# Side-chain chemistry at a nanobody interface with a Rieske domain

The site on this Rieske domain-containing protein from Bacteroidota mixes exposed hydrophobic side chains with acidic residues and polar loop backbone. A binder must cover the former while satisfying the hydrogen-bonding groups it removes from water. All structures here are computed, and the binding effects estimated from them await experimental testing.

Target: MMHKKRLIILLVFTSAFFSCQKDTHPVPNVYVNIYINVTSTQYIELNNIGGWLYLTGGYNGIIVYRRSLNEFMAFDRACPHHPYNSPALDVDASGMLAECSDCGSSFLLYDGTVVQGPANLPLKAYRTIFDGIHLRIYN

Starting nanobody: QVQLAESGGGLVQPGGSLRLSCSASGGDVVLITMGWYRQAPGKQRELVASIFLIGLGLTNYADSVKGRFTISRDNVEKRVYLEMNNLKPEDTAVYYCNAHHNLRDYWGQGTQVTVSS

Predicted complex (target, then binder):
Amino acid sequence: MMHKKRLIILLVFTSAFFSCQKDTHPVPNVYVNIYINVTSTQYIELNNIGGWLYLTGGYNGIIVYRRSLNEFMAFDRACPHHPYNSPALDVDASGMLAECSDCGSSFLLYDGTVVQGPANLPLKAYRTIFDGIHLRIYN
Amino acid sequence: QVQLAESGGGLVQPGGSLRLSCSASGGDVVLITMGWYRQAPGKQRELVASIFLIGLGLTNYADSVKGRFTISRDNVEKRVYLEMNNLKPEDTAVYYCNAHHNLRDYWGQGTQVTVSS
């Protein structure tokens, strides 16, 4: 009885300890809660795998990218290398990269990973839930 | 300086096939993507297909060509190909090879594809 209670307290301690770790991504956190009906003609680019568009919101704007039939990626358009007072990232002509016009860093829209520096951290991602019609982008 | 050379254009009947080739030469830079764009008279240049040259070889296609066109790469030869099947009159355009590195786009001279009886 006493040994099991002490073990439970220790496990609760370790769980609380892990949940106190701070997010260190250099792009500032701002509130995001966006709902999109992807069947609307306003969002026709999102009907296709590999489709993308820009949204207002987040710190420096948002890129939405349809990675697969059931998956969207949503990234802040702030460059992780120098997020303050830099231009928003632009999607390149291929539709596969986001690029910083100031420093030349590039990122793969498929997963937000760095393709070319000087950036050394991936894009700031937002959570997504998709039900087949409505996409929610949030943090 | 990166230079791109296209080949394989021509005249073909509807339903026919063509294979475009593009070779990259010059410059000592790592190309990130290569691709094919097209421009019909009086229209803006549009993406046809692109391929990621690093890692997994991810591809992107315009909706109008999905299932009919296939892009592929040969990284050793610094070459990309576009296999065009079931060609339609609306595919008639000048096709340009593109390569991308660090905010810079390099373009070929273009090759004419004409789909007509």
């Amino acid at each position: 009885m006493m040994h099991k209670k002490r073990l439970i307290i220790l496990l609760v301690f370790t769980s609380a300890f892990f949940s106190c770790q701070k997010d260190t991504h250099p792009v500032p956190n701002v509130y995001v809660n966006i709902y999109i009906n992807v069947t609307s003609t306003q969002y026709i680019e999102l009907n296709n795998i590999g489709g993308w568009l820009y949204l207002t919101g987040g710190y420096n704007g948002i890129i939405v990218y349809r990675r697969s039939l059931n998956e969207f990626m949503a990234f802040d358009r702030a460059c992780p290398h120098h997020p303050y007072n830099s231009p928003a990232l632009d999607v390149d002509a291929s539709g596969m990269l986001a690029e910083c016009s100031d420093c030349g860093s590039s990122f793969l829209l498929y997963d937000g990973t760095v393709v070319q520096g000087p950036a050394n951290l991936p894009l700031k991602a937002y959570r997504t839930i998709f039900d087949g019609i409505h996409l929610r982008i949030y943090n | 300086q990166v230079q791109l050379a296209e080949s394989g254009g021509g005249l073909v009947q509807p339903g026919g096939s063509l294979r475009l080739s593009c070779s990259a030469s010059g410059g000592d830079v790592v190309l990130i993507t290569m691709g094919w764009y097209r421009q019909a008279p009086g229209k803006q240049r549009e993406l046809v297909a692109s391929i990621f040259l690093i890692g997994l070889g991810l591809t992107n296609y315009a909706d109008s060509v999905k299932g009919r066109f296939t892009i592929s790469r040969d990284n050793v030869e610094k070459r990309v190909y576009l296999e065009m099947n079931n060609l339609k009159p609306e595919d008639t355009a000048v096709y340009y090879c593109n390569a991308h590195h660090n905010l810079r786009d390099y373009w070929g001279q273009g090759t004419q594809v004409t789909v007509s009886s």

Numbering is sequential along each chain, without an antibody scheme, and residues belong to the binder unless marked as the target's. Each design is made from, and compared with, the best sequence so far, called the reference.

## L56→I

L56, in CDR2, has no persistent contact with the target. With isoleucine there, the binder is predicted to bind more readily, and this design becomes the reference. I56 makes no persistent contact either, so the contacts do not explain the gain.

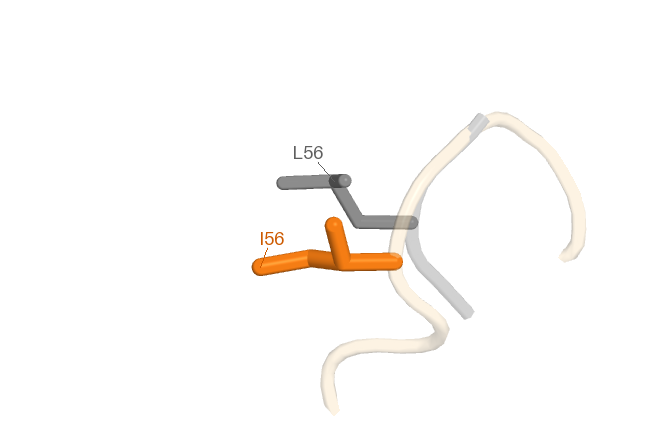
L56→I, with no target residue near enough to draw; close-ups show old side chains gray, new ones orange and target residues blue. Only one of the repeated predictions is pictured each time, with dashes for its possible hydrogen bonds; the discussion ignores those that don't recur across predictions.

## S50→N, I51→L, F52→V and L103→M

In CDR2, S50 hydrogen-bonds to the backbone of target S94, I51 grazes target M96, and F52 lies against target M96, L108 and V115. In CDR3, L103 meets target E99, S101 and G104. The prediction flags a large affinity loss, and the reference stands. The variant cannot be placed reliably on the target. Valine may be too short to replace the ring, although no mutation is isolated.

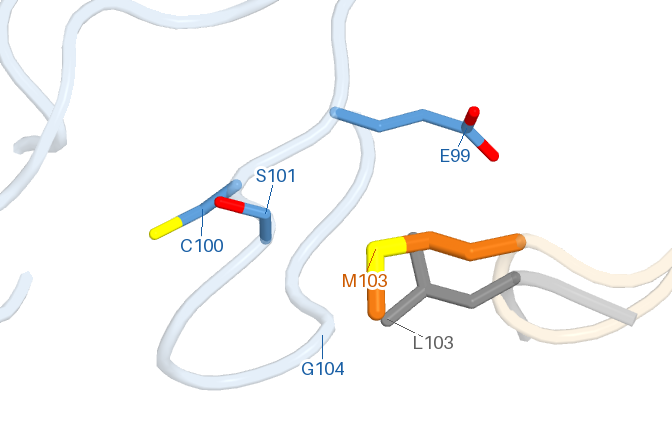
L103→M beside target E99, C100, S101 and G104.

## I54→L

I54, in CDR2, only brushes target V115. Put simply, leucine is expected to make the binder stick less tightly, so I54 stays. L54 brushes the same residue, leaving the loss unexplained.

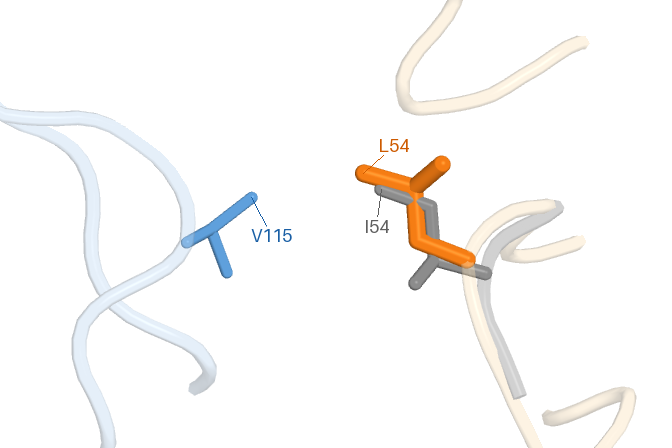
I54→L beside target V115.

## I51→Y, I54→L, L58→K and N102→Y

I51 and I54 are peripheral, whereas L58 in CDR2 rests on target L108 and Y110, and N102 in CDR3 bonds through its backbone to target Q116. If these mutations are made, predicted binding is far poorer, and none is kept. No reliable binding geometry emerges. Placing lysine's charge against a hydrophobic surface is one plausible cause.

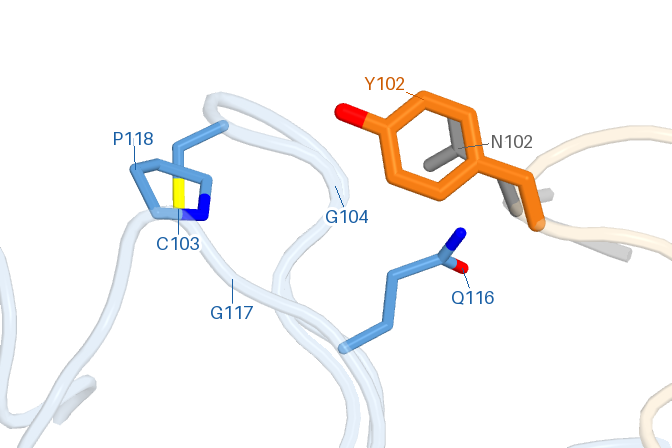
N102→Y, overlaid on the reference pose, near target G104, Q116 and P118.

## S50→R, F52→S and L103→G

S50 bonds to target S94, F52 covers the hydrophobic patch around target M96, and L103 lies against target E99. This variant is a far weaker predicted binder than the reference and is discarded. Its placement is uncertain. Arginine may crowd the target loop, while serine and glycine give up nonpolar surface.

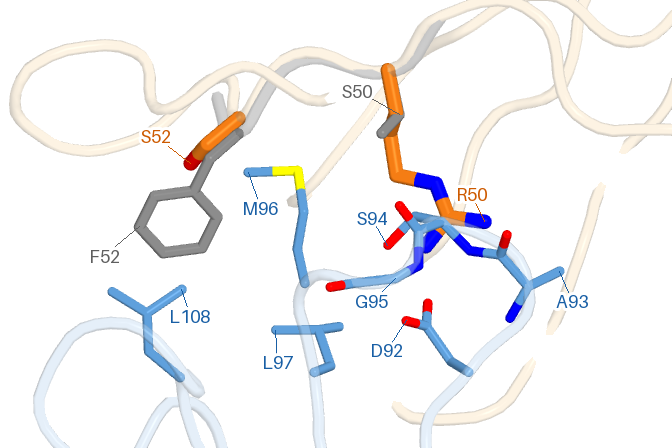
F52→S and S50→R, overlaid on the reference pose, near target S94, M96 and L108.

## L31→F, I32→T, G57→E and N102→S

L31 in CDR1 and G57 in CDR2 lack lasting contacts. I32 in CDR1 touches target L97, V115 and Q116, and N102 also engages target Q116. Carrying these mutations, the modeled complex appears more stable, and it becomes the reference.

F31 and E57 form no lasting contacts, T32 retains target V115, and S102 preserves the backbone bond to target Q116. Elsewhere, T33, I54 and I56 settle against target S94, V115 and L108, respectively. Smaller side chains may let the loops seat closer, but no single mutation can be credited.

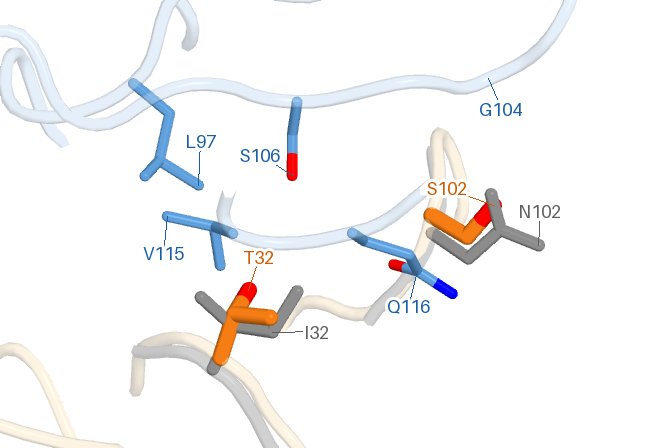
I32→T and N102→S near target L97, G104, V115 and Q116.

## F52→Y, I54→D, L58→F and L103→Y

F52, I54 and L58 together cover target M96, L108, Y110 and V115, while L103 meets target E99, S101 and G104. So mutated, the binder is predicted to bind far less readily, and the reference is unchanged.

Y103 hydrogen-bonds to target D90 and the backbone of target E99 and S101, and F58 adds target Y65. However, Y52 and T33 lose target M96, D54 disengages, and S102 loses its bond to target Q116. The added polar bonds apparently cannot offset disrupted hydrophobic packing.

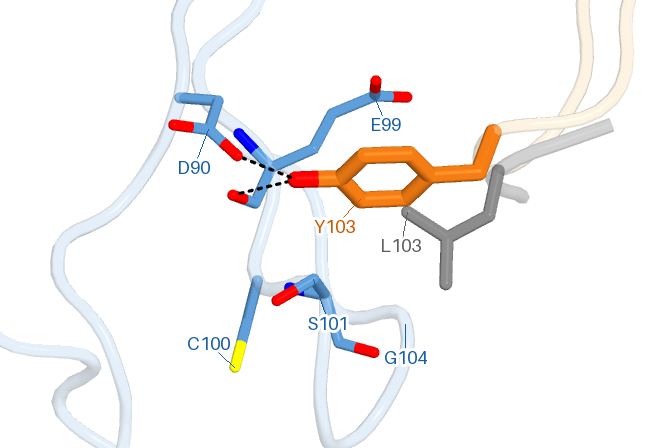
L103→Y near target D90, E99, C100 and S101.

## I54→V, L58→G and H101→F

I54 contacts target V115, L58 spans target M96, L108 and Y110, and H101 in CDR3 hydrogen-bonds to target Q116. A large affinity loss is flagged in the prediction, so the design is dropped. It has no well-defined bound position. Removing the leucine side chain and histidine's hydrogen-bonding nitrogens could both contribute.

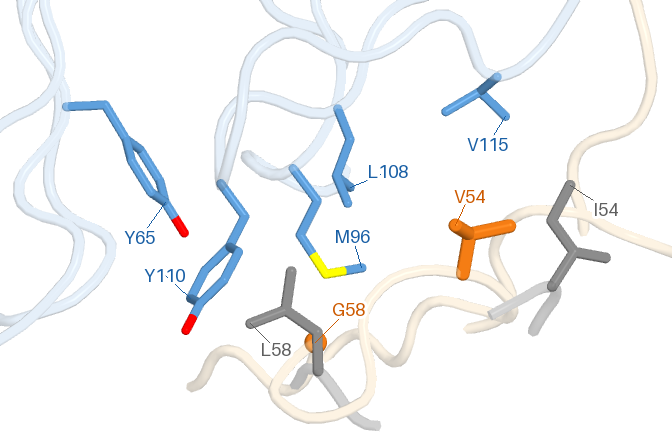
L58→G and I54→V, overlaid on the reference pose, near target M96, L108, Y110 and V115.

## L58→T, T59→A and S102→M

L58 covers the hydrophobic patch, neighboring T59 grazes target M96, and the S102 backbone bonds to target Q116. In short, these mutations are expected to make the binder stick far less tightly, and they are not retained.

M102 lies against target G104 and Q116, and A59 still grazes target M96. T58 keeps only target M96, T33 loses target S94 and M96, and S50 loses its hydrogen bond. Threonine is probably too short to span the patch, consistent with the glycine variant.

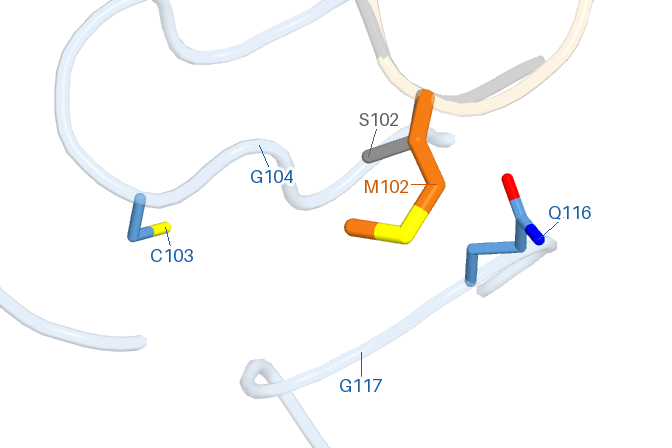
S102→M near target C103, G104, Q116 and G117.

## L103→N

L103 rests against target E99, S101 and G104. If it becomes asparagine, binding is expected to be poorer, so leucine stays. N103 keeps target E99 and bonds to the backbone of target C100, but loses the other packing. The new bond probably does not repay that loss and the cost of desolvating an amide.

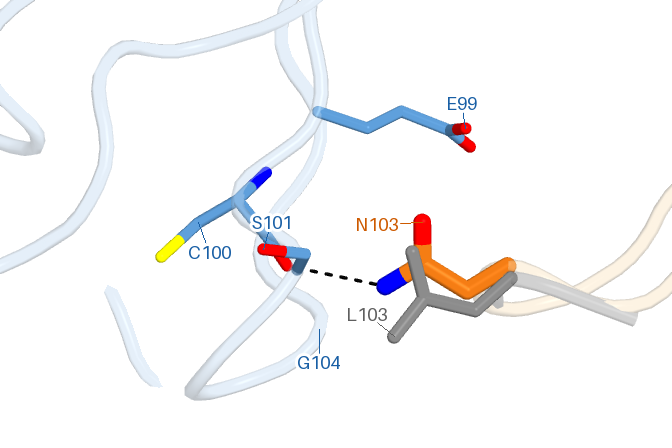
L103→N beside target E99, C100, S101 and G104.

## T33→M

T33, in CDR1, nestles against target S94, M96 and L97. The methionine variant is a far weaker predicted binder than the reference and is set aside. No dependable pose results, suggesting that this space cannot accommodate a long side chain.

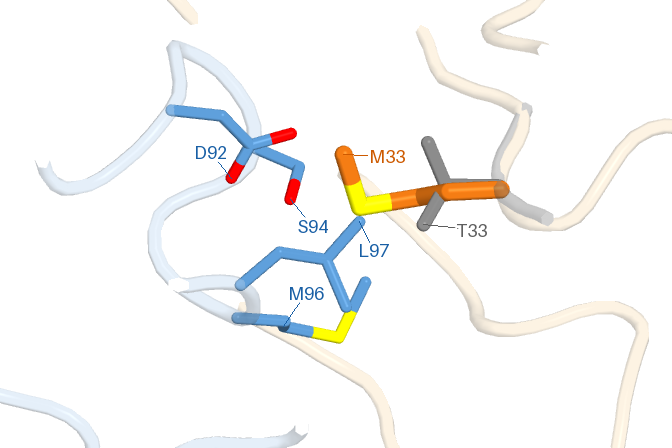
T33→M, overlaid on the reference pose, near target D92, S94, M96 and L97.

## V30→I, I54→L, H100→K and S102→G

V30 in CDR1 lacks a persistent contact, and I54 touches target V115. In CDR3, H100 packs against and hydrogen-bonds to target E99, and S102 bonds to target Q116. With these mutations, the modeled complex appears far less stable, and the reference holds. The binder's orientation is unresolved. Lysine complements glutamate in charge but may not reproduce histidine's fit, and glycine may loosen CDR3.

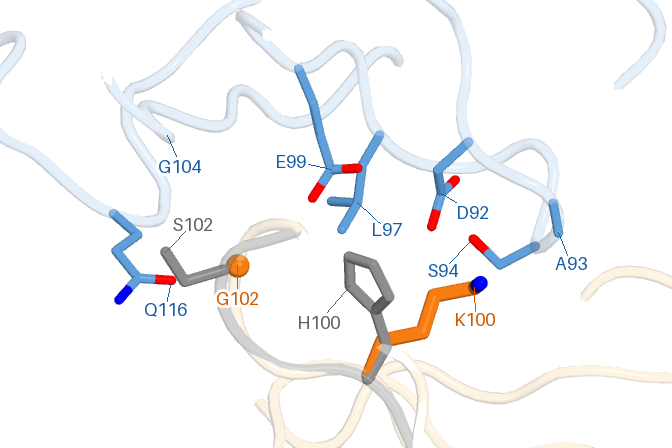
H100→K and S102→G, overlaid on the reference pose, near target E99, G104 and Q116.

## S50→D, F52→D, T59→V and L103→Y

S50 engages target S94, F52 covers the hydrophobic patch, T59 skims target M96, and L103 adjoins target E99. Thus altered, the binder is predicted to bind far less readily, and nothing is carried forward. Its contacts cannot be assigned reliably. Burying aspartates against the target's loop backbone and nonpolar side chains is probably costly.

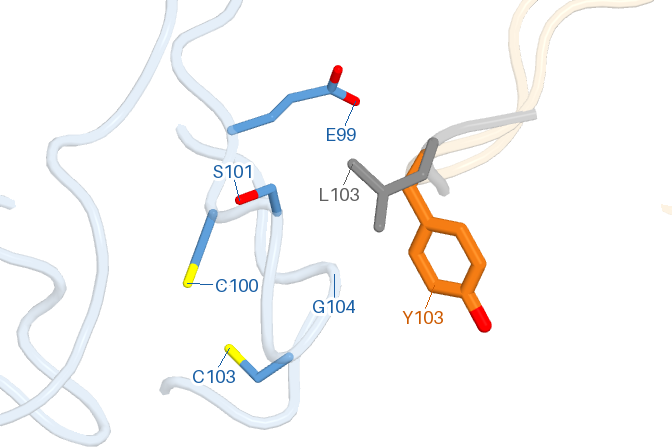
L103→Y, overlaid on the reference pose, near target E99, S101 and G104.

## D28→N, T32→S and I54→L

D28 in CDR1 has no lasting contact, while T32 and I54 both lean on target V115. The prediction flags an affinity gain, making this design the reference.

N28 remains without a lasting contact, and S32 and L54 only skim the target. Framework L47 gains target S94 as T33 loses it. These shifts do not clearly explain the gain. Because I54→L alone is unfavorable in an earlier background, its effect may depend on context or be outweighed by its companions.

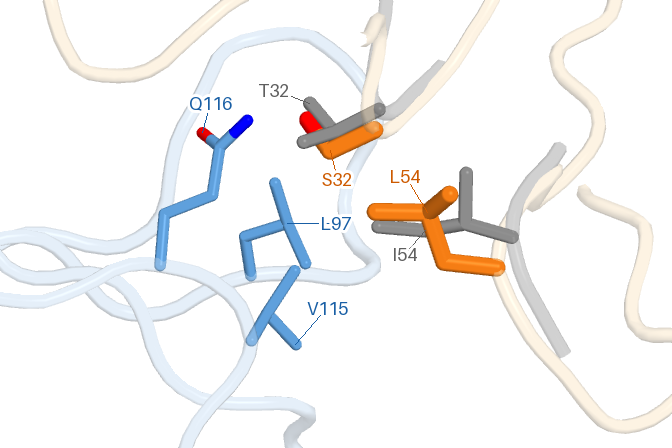
T32→S and I54→L near target L97, V115 and Q116.

## V30→Y, F52→D and T59→S

The V30 backbone now bonds to target Q116, F52 covers target M96, L108 and V115, and T59 grazes target M96. Put plainly, this binder is expected to stick far less tightly, and the reference remains. No clear binding mode emerges. Exchanging the ring for a charge is a likely cause: every design replacing F52 fares much worse, although none changes it alone.

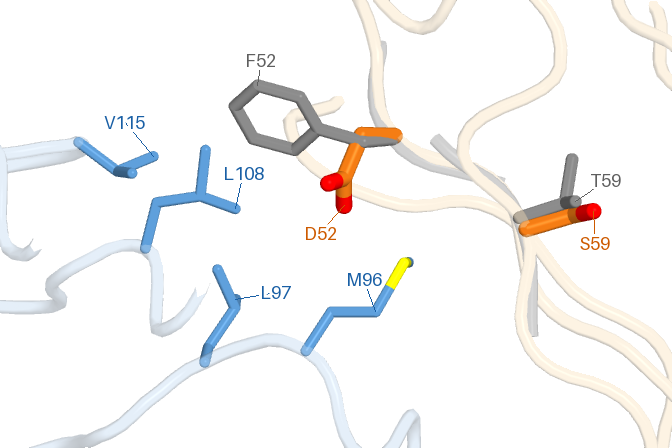
F52→D and T59→S, overlaid on the reference pose, near target M96, L97, L108 and V115.

## D28→N, L31→F, I32→S, I54→L, L56→I, G57→E and N102→S combined

The best design overall carries these mutations. Its interface is modeled with confidence, and its predicted binding is far better than that of the starting nanobody.

Final sequence: QVQLAESGGGLVQPGGSLRLSCSASGGNVVFSTMGWYRQAPGKQRELVASIFLLGIELTNYADSVKGRFTISRDNVEKRVYLEMNNLKPEDTAVYYCNAHHSLRDYWGQGTQVTVSS

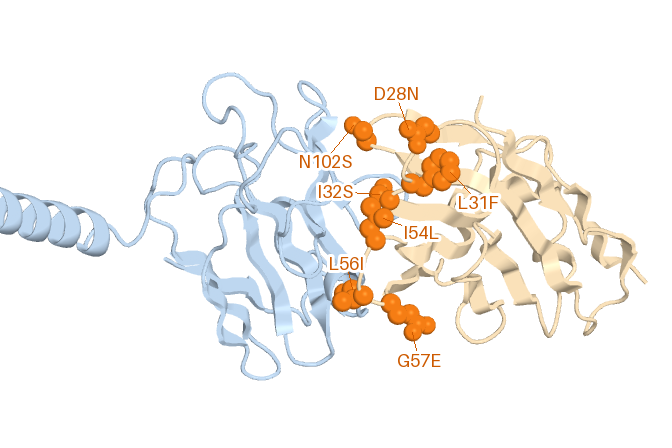
The final complex, with the target pale blue, the binder pale orange and side chains differing from the start as orange spheres.

The predictions favor hydrophobic coverage of target M96, L108, Y110 and V115, supplied by aromatic F52 and aliphatic I56 and L58. Compact T33 fits against target M96 and L97, while polar S50 and N60 bond to the backbone of target S94. In CDR3, H100 and H101 hydrogen-bond to target E99 and Q116, respectively, and nonpolar L103 packs beside target E99. Small residues at 32 and 102 accompany predicted gains, though only in combination with other mutations.

The predictions disfavor a long side chain at 33 and, on the weaker evidence of combined mutations, larger or charged residues at 50 and short or charged ones at 52 and 58. They also argue against giving up established nonpolar packing for extra hydrogen bonds.